Researcher: The target is an acylphosphatase from Thermoanaerobacterium sp. RBIITD.

Target sequence: MMCVLAIININGIVKIEKKMCIRKGCIPTMKKMVHLKLTGYVQGVGLRYSVYRMACNLNITGYAKNLYDGSVEIVAEGDEENIKELIYYIKNGLRWAQVDNVEEKWEDYKGEYSNFDIR

Starting minibinder: PNYYDLTVNAMRDGDELIVLVRARSEEGVRFFMYRVKDFTDEMEKNKEKIIEKIIEDVEKELQ

Predicted complex (target, then binder):
Amino acid sequence: MMCVLAIININGIVKIEKKMCIRKGCIPTMKKMVHLKLTGYVQGVGLRYSVYRMACNLNITGYAKNLYDGSVEIVAEGDEENIKELIYYIKNGLRWAQVDNVEEKWEDYKGEYSNFDIR
Amino acid sequence: PNYYDLTVNAMRDGDELIVLVRARSEEGVRFFMYRVKDFTDEMEKNKEKIIEKIIEDVEKELQ
């Protein structure tokens, strides 16, 4: 039998609780920074706005910027697991974009951004 | 794995509800995404029921 715990943040995320077996040793999370470069059909399709909205929902700061070579640069700071969820969304959740590749360069958290900008 | 922590993030995007599920276990993290199309203000009032159904589907997939 599989036990499930659903935890949902109040700020636009529904809280759902189920009876579960509580597992010891929850994985600690830490703040990180990542530079992403997205290639494919990624400009002119609402990608930066979609990323902005999901980043705000995940308490991620940074920016999304169109580059002259047709790619999109994203800088994201925040909880490492939330950033991984944002990357998953970028790879799988964008309706009008075709993301062919996502380059990831992970770095230590610097706290350089107070919000998420579209540039 | 004997045990999963599920974290659910739901975001309305126009006429859709996008539901991301993060399933964390000792083996790592798995992600699932669901789109609820034609999502109305009426459905917003009852989105917890929709999310509960999604959680059930994730539980089946994790088996």

All structures and effects here come from computed predictions, not measurements.

The first candidate is R24N+F31H+E48S. Binder Arg24 touches target Ile27 and pairs with Glu81, Phe31 lies against target Lys84, Glu85 and Tyr88, and Glu48 meets target Val14. What happens?

Modeller: Computed binding goes down, so the starting design remains the reference, our best so far. No reliable pose emerges. Losing a salt bridge and a hydrophobic ring could both matter, but the replacements cannot be judged separately.

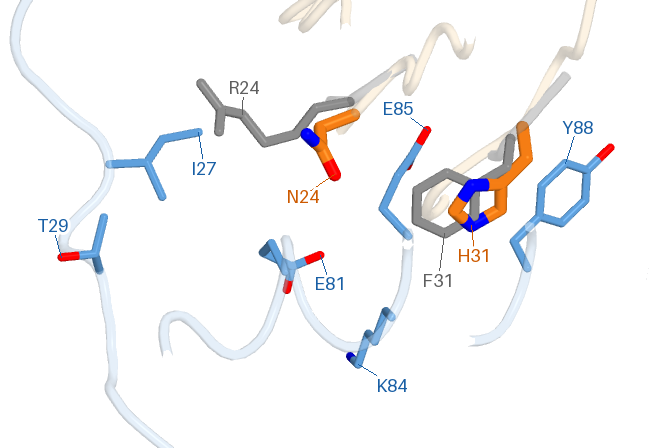
F31H and R24N near target Ile27, Glu81 and Tyr88, with old side chains gray, new ones orange and target residues blue. Throughout, dashed lines are the polar contacts of just the one model drawn; the text goes by what most predictions agree on, which may be fewer bonds.

Researcher: What about D5E? The binder's Asp5, in its first strand, only grazes target Leu5.

Modeller: It is predicted to improve binding and becomes the reference. Glu5 rests against target Leu5, perhaps thanks to its extra methylene. The pose also shifts, bringing binder Tyr3 onto target Ile7 and binder Arg35 onto target Arg95.

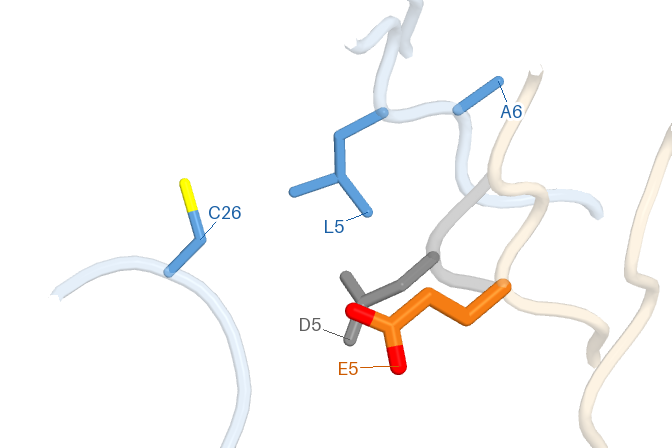
D5E beside target Leu5, Ala6 and Cys26.

Researcher: And D13E, where binder Asp13 forms a salt bridge with target Arg53?

Modeller: Computed binding is about level, and the reference stays. Glu13 hydrogen-bonds to target Tyr89 instead, apparently trading one polar interaction for a comparable one.

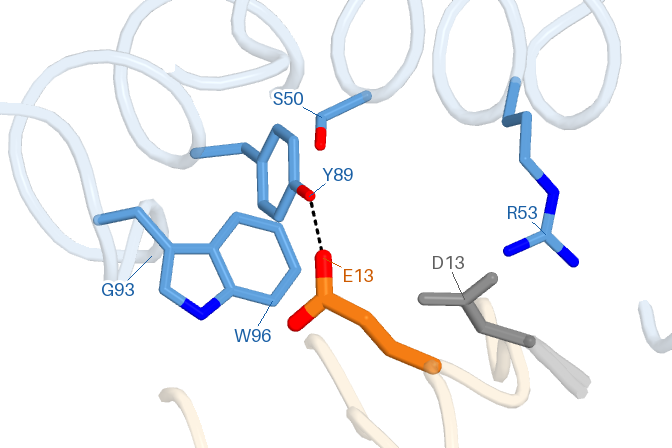
D13E near target Arg53 and Tyr89.

Researcher: Next is M11I+R22V+E48Q. Binder Met11 contacts target Arg53, Met54 and Asn57. Arg22, in the second strand, pairs with target Glu81 and Glu85 and hydrogen-bonds to Asn82. Glu48 now touches target Met2 and pairs with Lys18.

Modeller: This is predicted to destabilize the complex greatly, leaving no dependable pose. Valine cannot stand in for arginine's charge against that acidic helix, a plausible cause, though the other replacements may contribute.

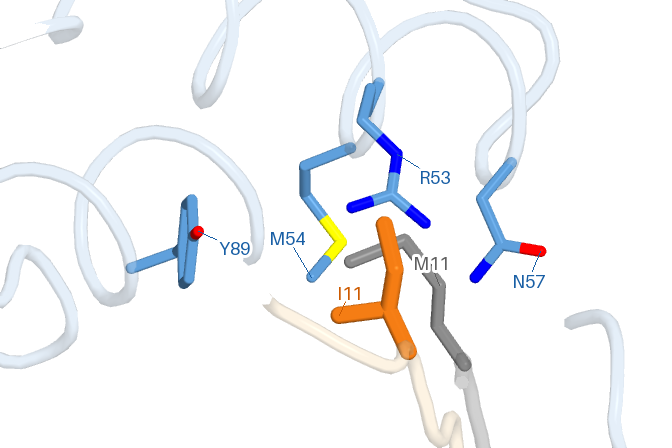
M11I near target Arg53, Met54 and Asn57.

Researcher: How does Y4E fare? Binder Tyr4 makes a backbone hydrogen bond with target Ile8.

Modeller: It is computed to be unfavorable. The binder adopts a different pose, with Glu4 forming a salt bridge to target Arg23. That pairing seemingly fails to repay the loss of the earlier arrangement.

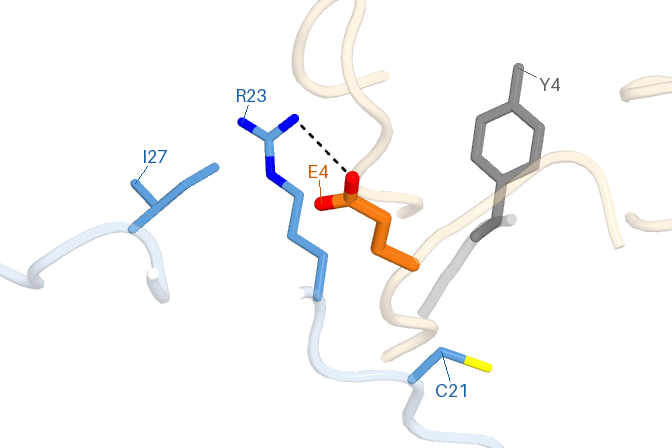
Y4E near target Cys21, Arg23 and Ile27, with the old binder laid onto the new pose.

Researcher: P1F changes the binder's first residue, a proline that brushes target Ile10.

Modeller: The candidate is predicted to bind more weakly. Phe1 finds no lasting partner, the pose shifts, and binder Tyr3 leaves target Ile7. The ring appears to offer nothing in return.

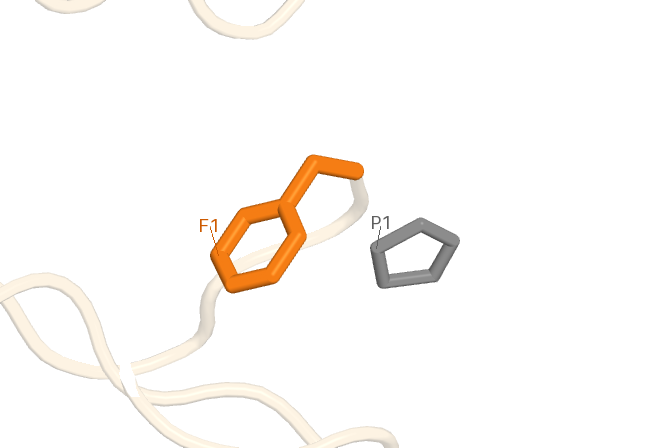
P1F, with the old binder laid onto the new pose and no target residue close enough to draw.

Researcher: What of M11T alone? Binder Met11 sits against the target helix bearing Arg53, Met54 and Asn57.

Modeller: It is predicted to impair binding. Thr11 keeps those neighbors and hydrogen-bonds to Asn57, and new contacts appear elsewhere, but binder Asp13 loses its salt bridge to target Arg53. The contacts give no clear explanation; methionine's long, flexible chain may simply fill this spot better.

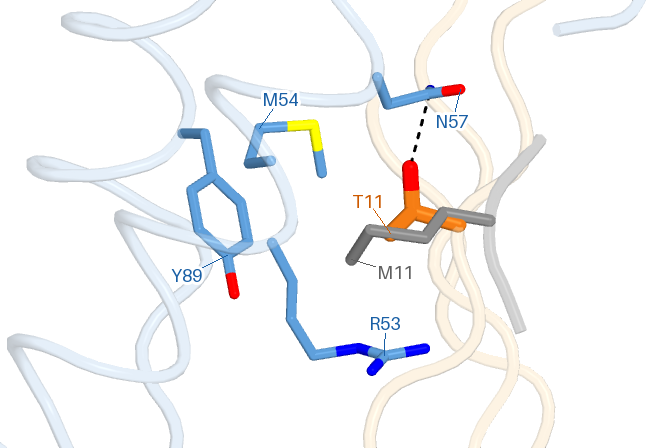
M11T against target Arg53, Met54 and Asn57.

Researcher: Consider Y3Q+R22Y+I51P. Binder Tyr3 touches target Ile7, Arg22 engages target Glu81, Asn82 and Glu85, and Ile51, in the binder's helix, meets target Met2.

Modeller: Computed binding falls sharply, and the binder cannot be placed with confidence. Tyrosine lacks arginine's charge and proline tends to break helices, so either could be responsible.

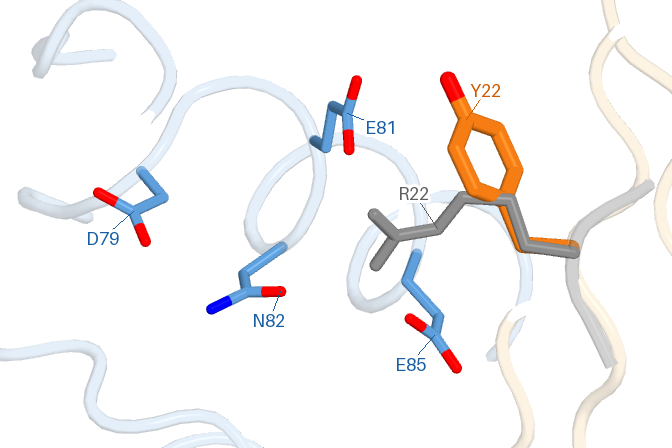
R22Y near target Glu81, Asn82 and Glu85.

Researcher: Then T7V+N9R+L20I. Binder Thr7 skims target Cys3, Val4 and Ile27. Asn9 touches target Leu58 and hydrogen-bonds to Glu85, while Leu20 lies against target Met54, Glu85 and Tyr88.

Modeller: This candidate is predicted to bind much more tightly and becomes the reference. Arg9 keeps the Leu58 contact, forms a salt bridge with Glu85 and hydrogen-bonds to target Asn57. Ile20 nestles against target Glu85, Tyr88 and Tyr89, while Val7 has no steady partner. The pose shifts, pairing binder Asp15 with target Arg95 and parting binder Asp13 from target Arg53. Added positive charge should suit the acidic patch, but no replacement can take sole credit.

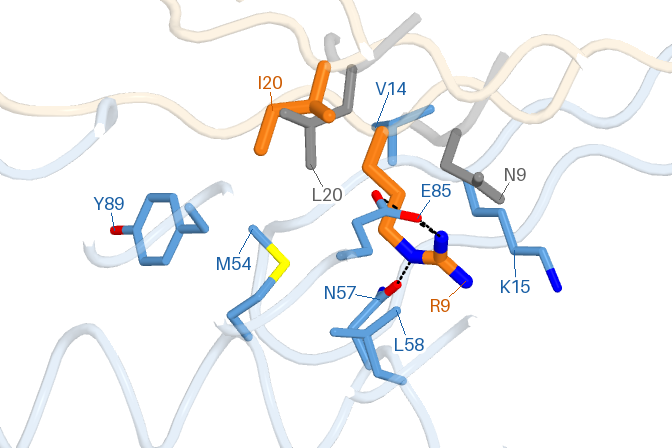
N9R and L20I near target Asn57, Leu58, Glu85 and Tyr89.

Researcher: What does F31Y do? Binder Phe31, in the third strand, covers target Lys84, Glu85 and Tyr88.

Modeller: Predicted binding is essentially unchanged, so the reference stands. Tyr31 retains Glu85 and Tyr88, suggesting either ring serves, although binder Met33 loses a backbone hydrogen bond to Tyr88.

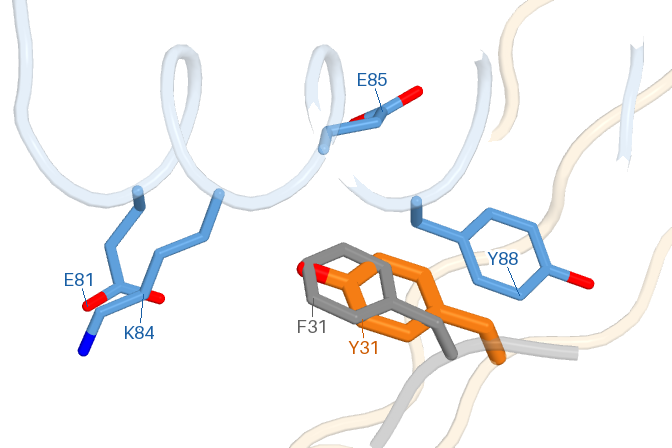
F31Y beside target Lys84, Glu85 and Tyr88.

Researcher: And Y3I? Binder Tyr3 now only brushes target Met2 and Met20.

Modeller: Computed binding goes down. Ile3 makes no persistent contact, and in the shifted pose binder Arg22 loses its salt bridge with target Glu81. The cost may therefore be indirect.

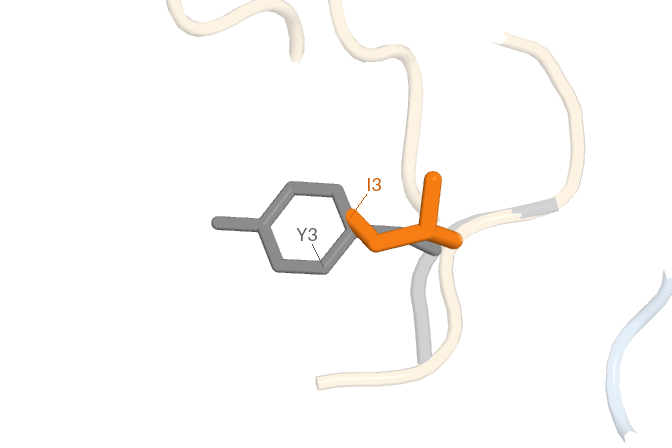
Y3I, with the old binder laid onto the new pose and no target residue within drawing range.

Researcher: Take E5D+R9N+E59L. Binder Glu5 grazes target Met2, Arg9 engages target Asn57, Leu58 and Glu85, and Glu59 pairs with target Lys18.

Modeller: The combination is predicted to destabilize the complex. Asp5 pairs with target Arg23 and Leu59 touches target Val4, but Asn9 offers Glu85 a hydrogen bond without a charge. As the pose shifts, binder Asp15 and Arg22 lose their salt bridges to target Arg95 and Glu81, respectively. Weaker charge matching is a likely reason.

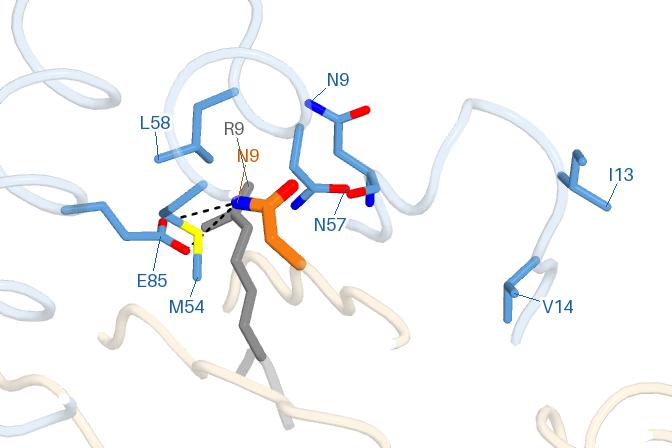
R9N near target Asn57, Leu58 and Glu85.

Researcher: How about Y4F+E5L+A10L? Binder Tyr4 rests on target Ile27, Glu5 skims target Met2, and Ala10 has no regular partner.

Modeller: It is computed to be strongly unfavorable. Phe4 and Leu10 make no steady contact, and Leu5 merely grazes target Ile7 and Ile8. The pose shifts, separating binder Asp15 from target Arg95 and binder Ile20 from target Tyr89. The added hydrophobic surface seems to find little to bury against.

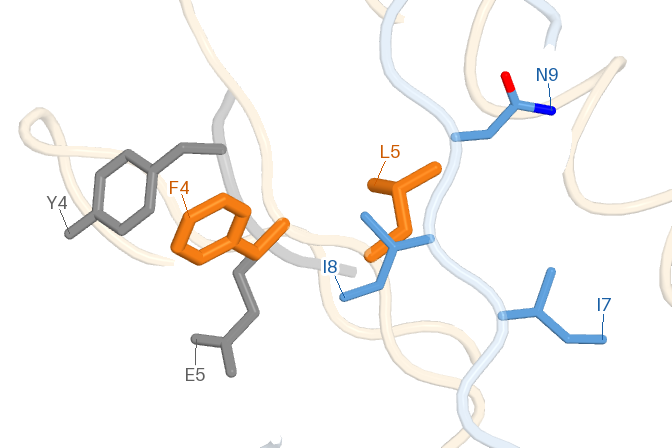
E5L and Y4F near target Ile7, Ile8 and Asn9, with the old binder laid onto the new pose.

Researcher: Next, R22Y+R24K+I51M. Both binder arginines pair with target Glu81, Arg22 also with Glu85, and Ile51 now lies against target Val14 and Ile16.

Modeller: It is predicted to impair binding severely, with no trustworthy pose. Lysine preserves the charge at 24, but the charge at 22 disappears, which may be the larger cost.

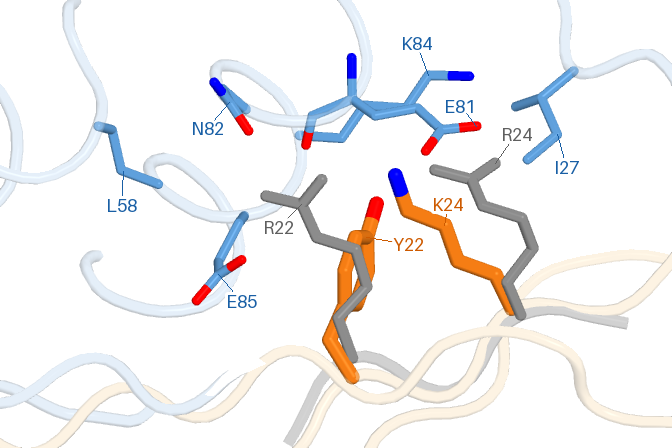
R22Y and R24K near target Glu81, Asn82 and Glu85, with the variant laid onto the earlier pose.

Researcher: And E16Y+R22L+R24F? Binder Glu16 touches target Arg95, while Arg22 and Arg24 face target Glu81.

Modeller: Computed binding drops steeply, and the placement is again uncertain. Hydrophobic side chains would presumably leave the target's glutamates without their partners.

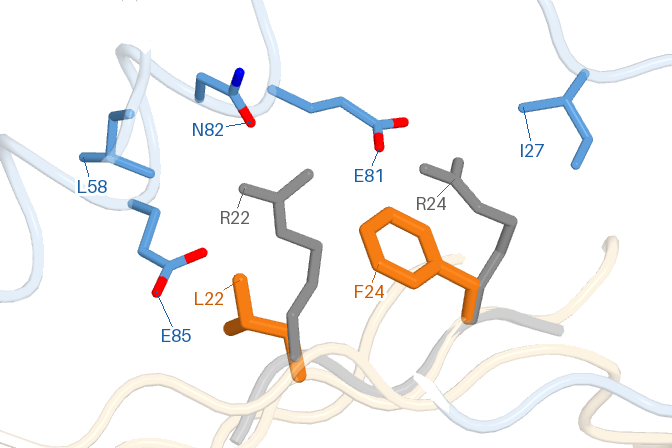
R22L and R24F near target Ile27, Glu81 and Glu85, with the variant laid onto the earlier pose.

Researcher: What does D13E do in this reference, where binder Asp13 only brushes target Arg95?

Modeller: It is computed to be neutral, and the reference stays. Glu13 again hydrogen-bonds to target Tyr89, which seems to add little.

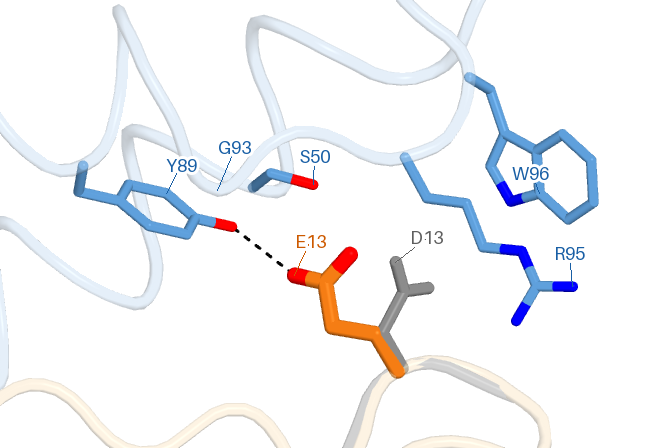
D13E near target Tyr89 and Arg95.

Researcher: Then Y4M+E5D+R9K. Binder Tyr4 contacts target Ile27, Glu5 grazes target Met2, and Arg9 spans target Asn57, Leu58 and Glu85.

Modeller: The candidate is predicted to bind far more weakly and has no convincing pose. Lysine keeps the charge but may not bridge Asn57 and Glu85 as arginine's broad guanidinium can. The other replacements cloud that inference.

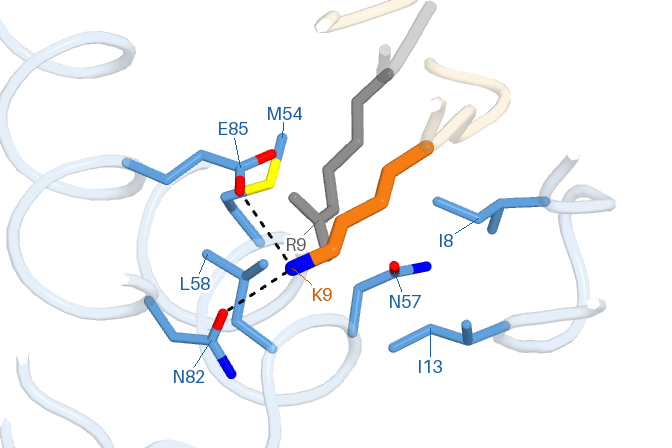
R9K near target Asn57, Leu58 and Glu85.

Researcher: Which design comes out best overall?

Modeller: The one carrying D5E+T7V+N9R+L20I, predicted to bind much more tightly than the start, with a confidently modelled interface.

Final sequence: PNYYELVVRAMRDGDELIVIVRARSEEGVRFFMYRVKDFTDEMEKNKEKIIEKIIEDVEKELQ

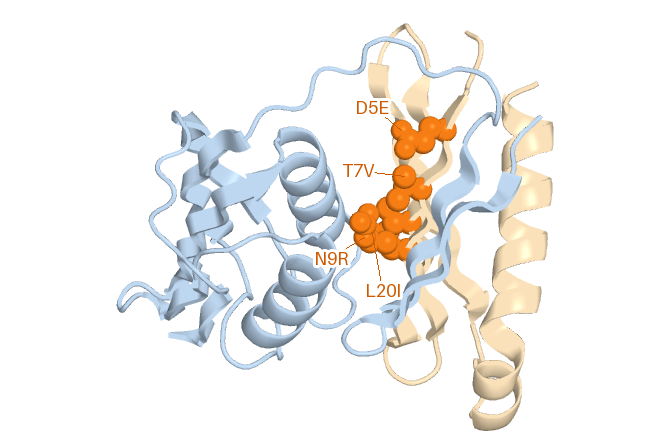
The final complex, with the target pale blue, the binder pale orange and side chains that differ from the start as orange spheres.

Researcher: What does this target want from a binder?

Modeller: The predictions favor arginines at binder positions 9, 22 and 24, facing target Glu81 and Glu85, although these positions only ever change alongside others. Next to them, they favor nonpolar side chains: Met11 against target Met54 and Tyr89, Ile20 against Tyr88 and Tyr89, and phenylalanine or tyrosine at 31 against Tyr88.

At the edges, binder Asp15 and Glu59 pair with target Arg95 and Lys18, and binder Ile51 and Ile55 cover target Ile16. Position 13 accepts either acid, and glutamate is preferred to aspartate at 5.

The predictions discourage stripping charge from the arginine cluster, putting threonine at 11, adding phenylalanine at 1, or replacing the tyrosines at 3 and 4, where even lightly engaged residues appear to influence the whole pose.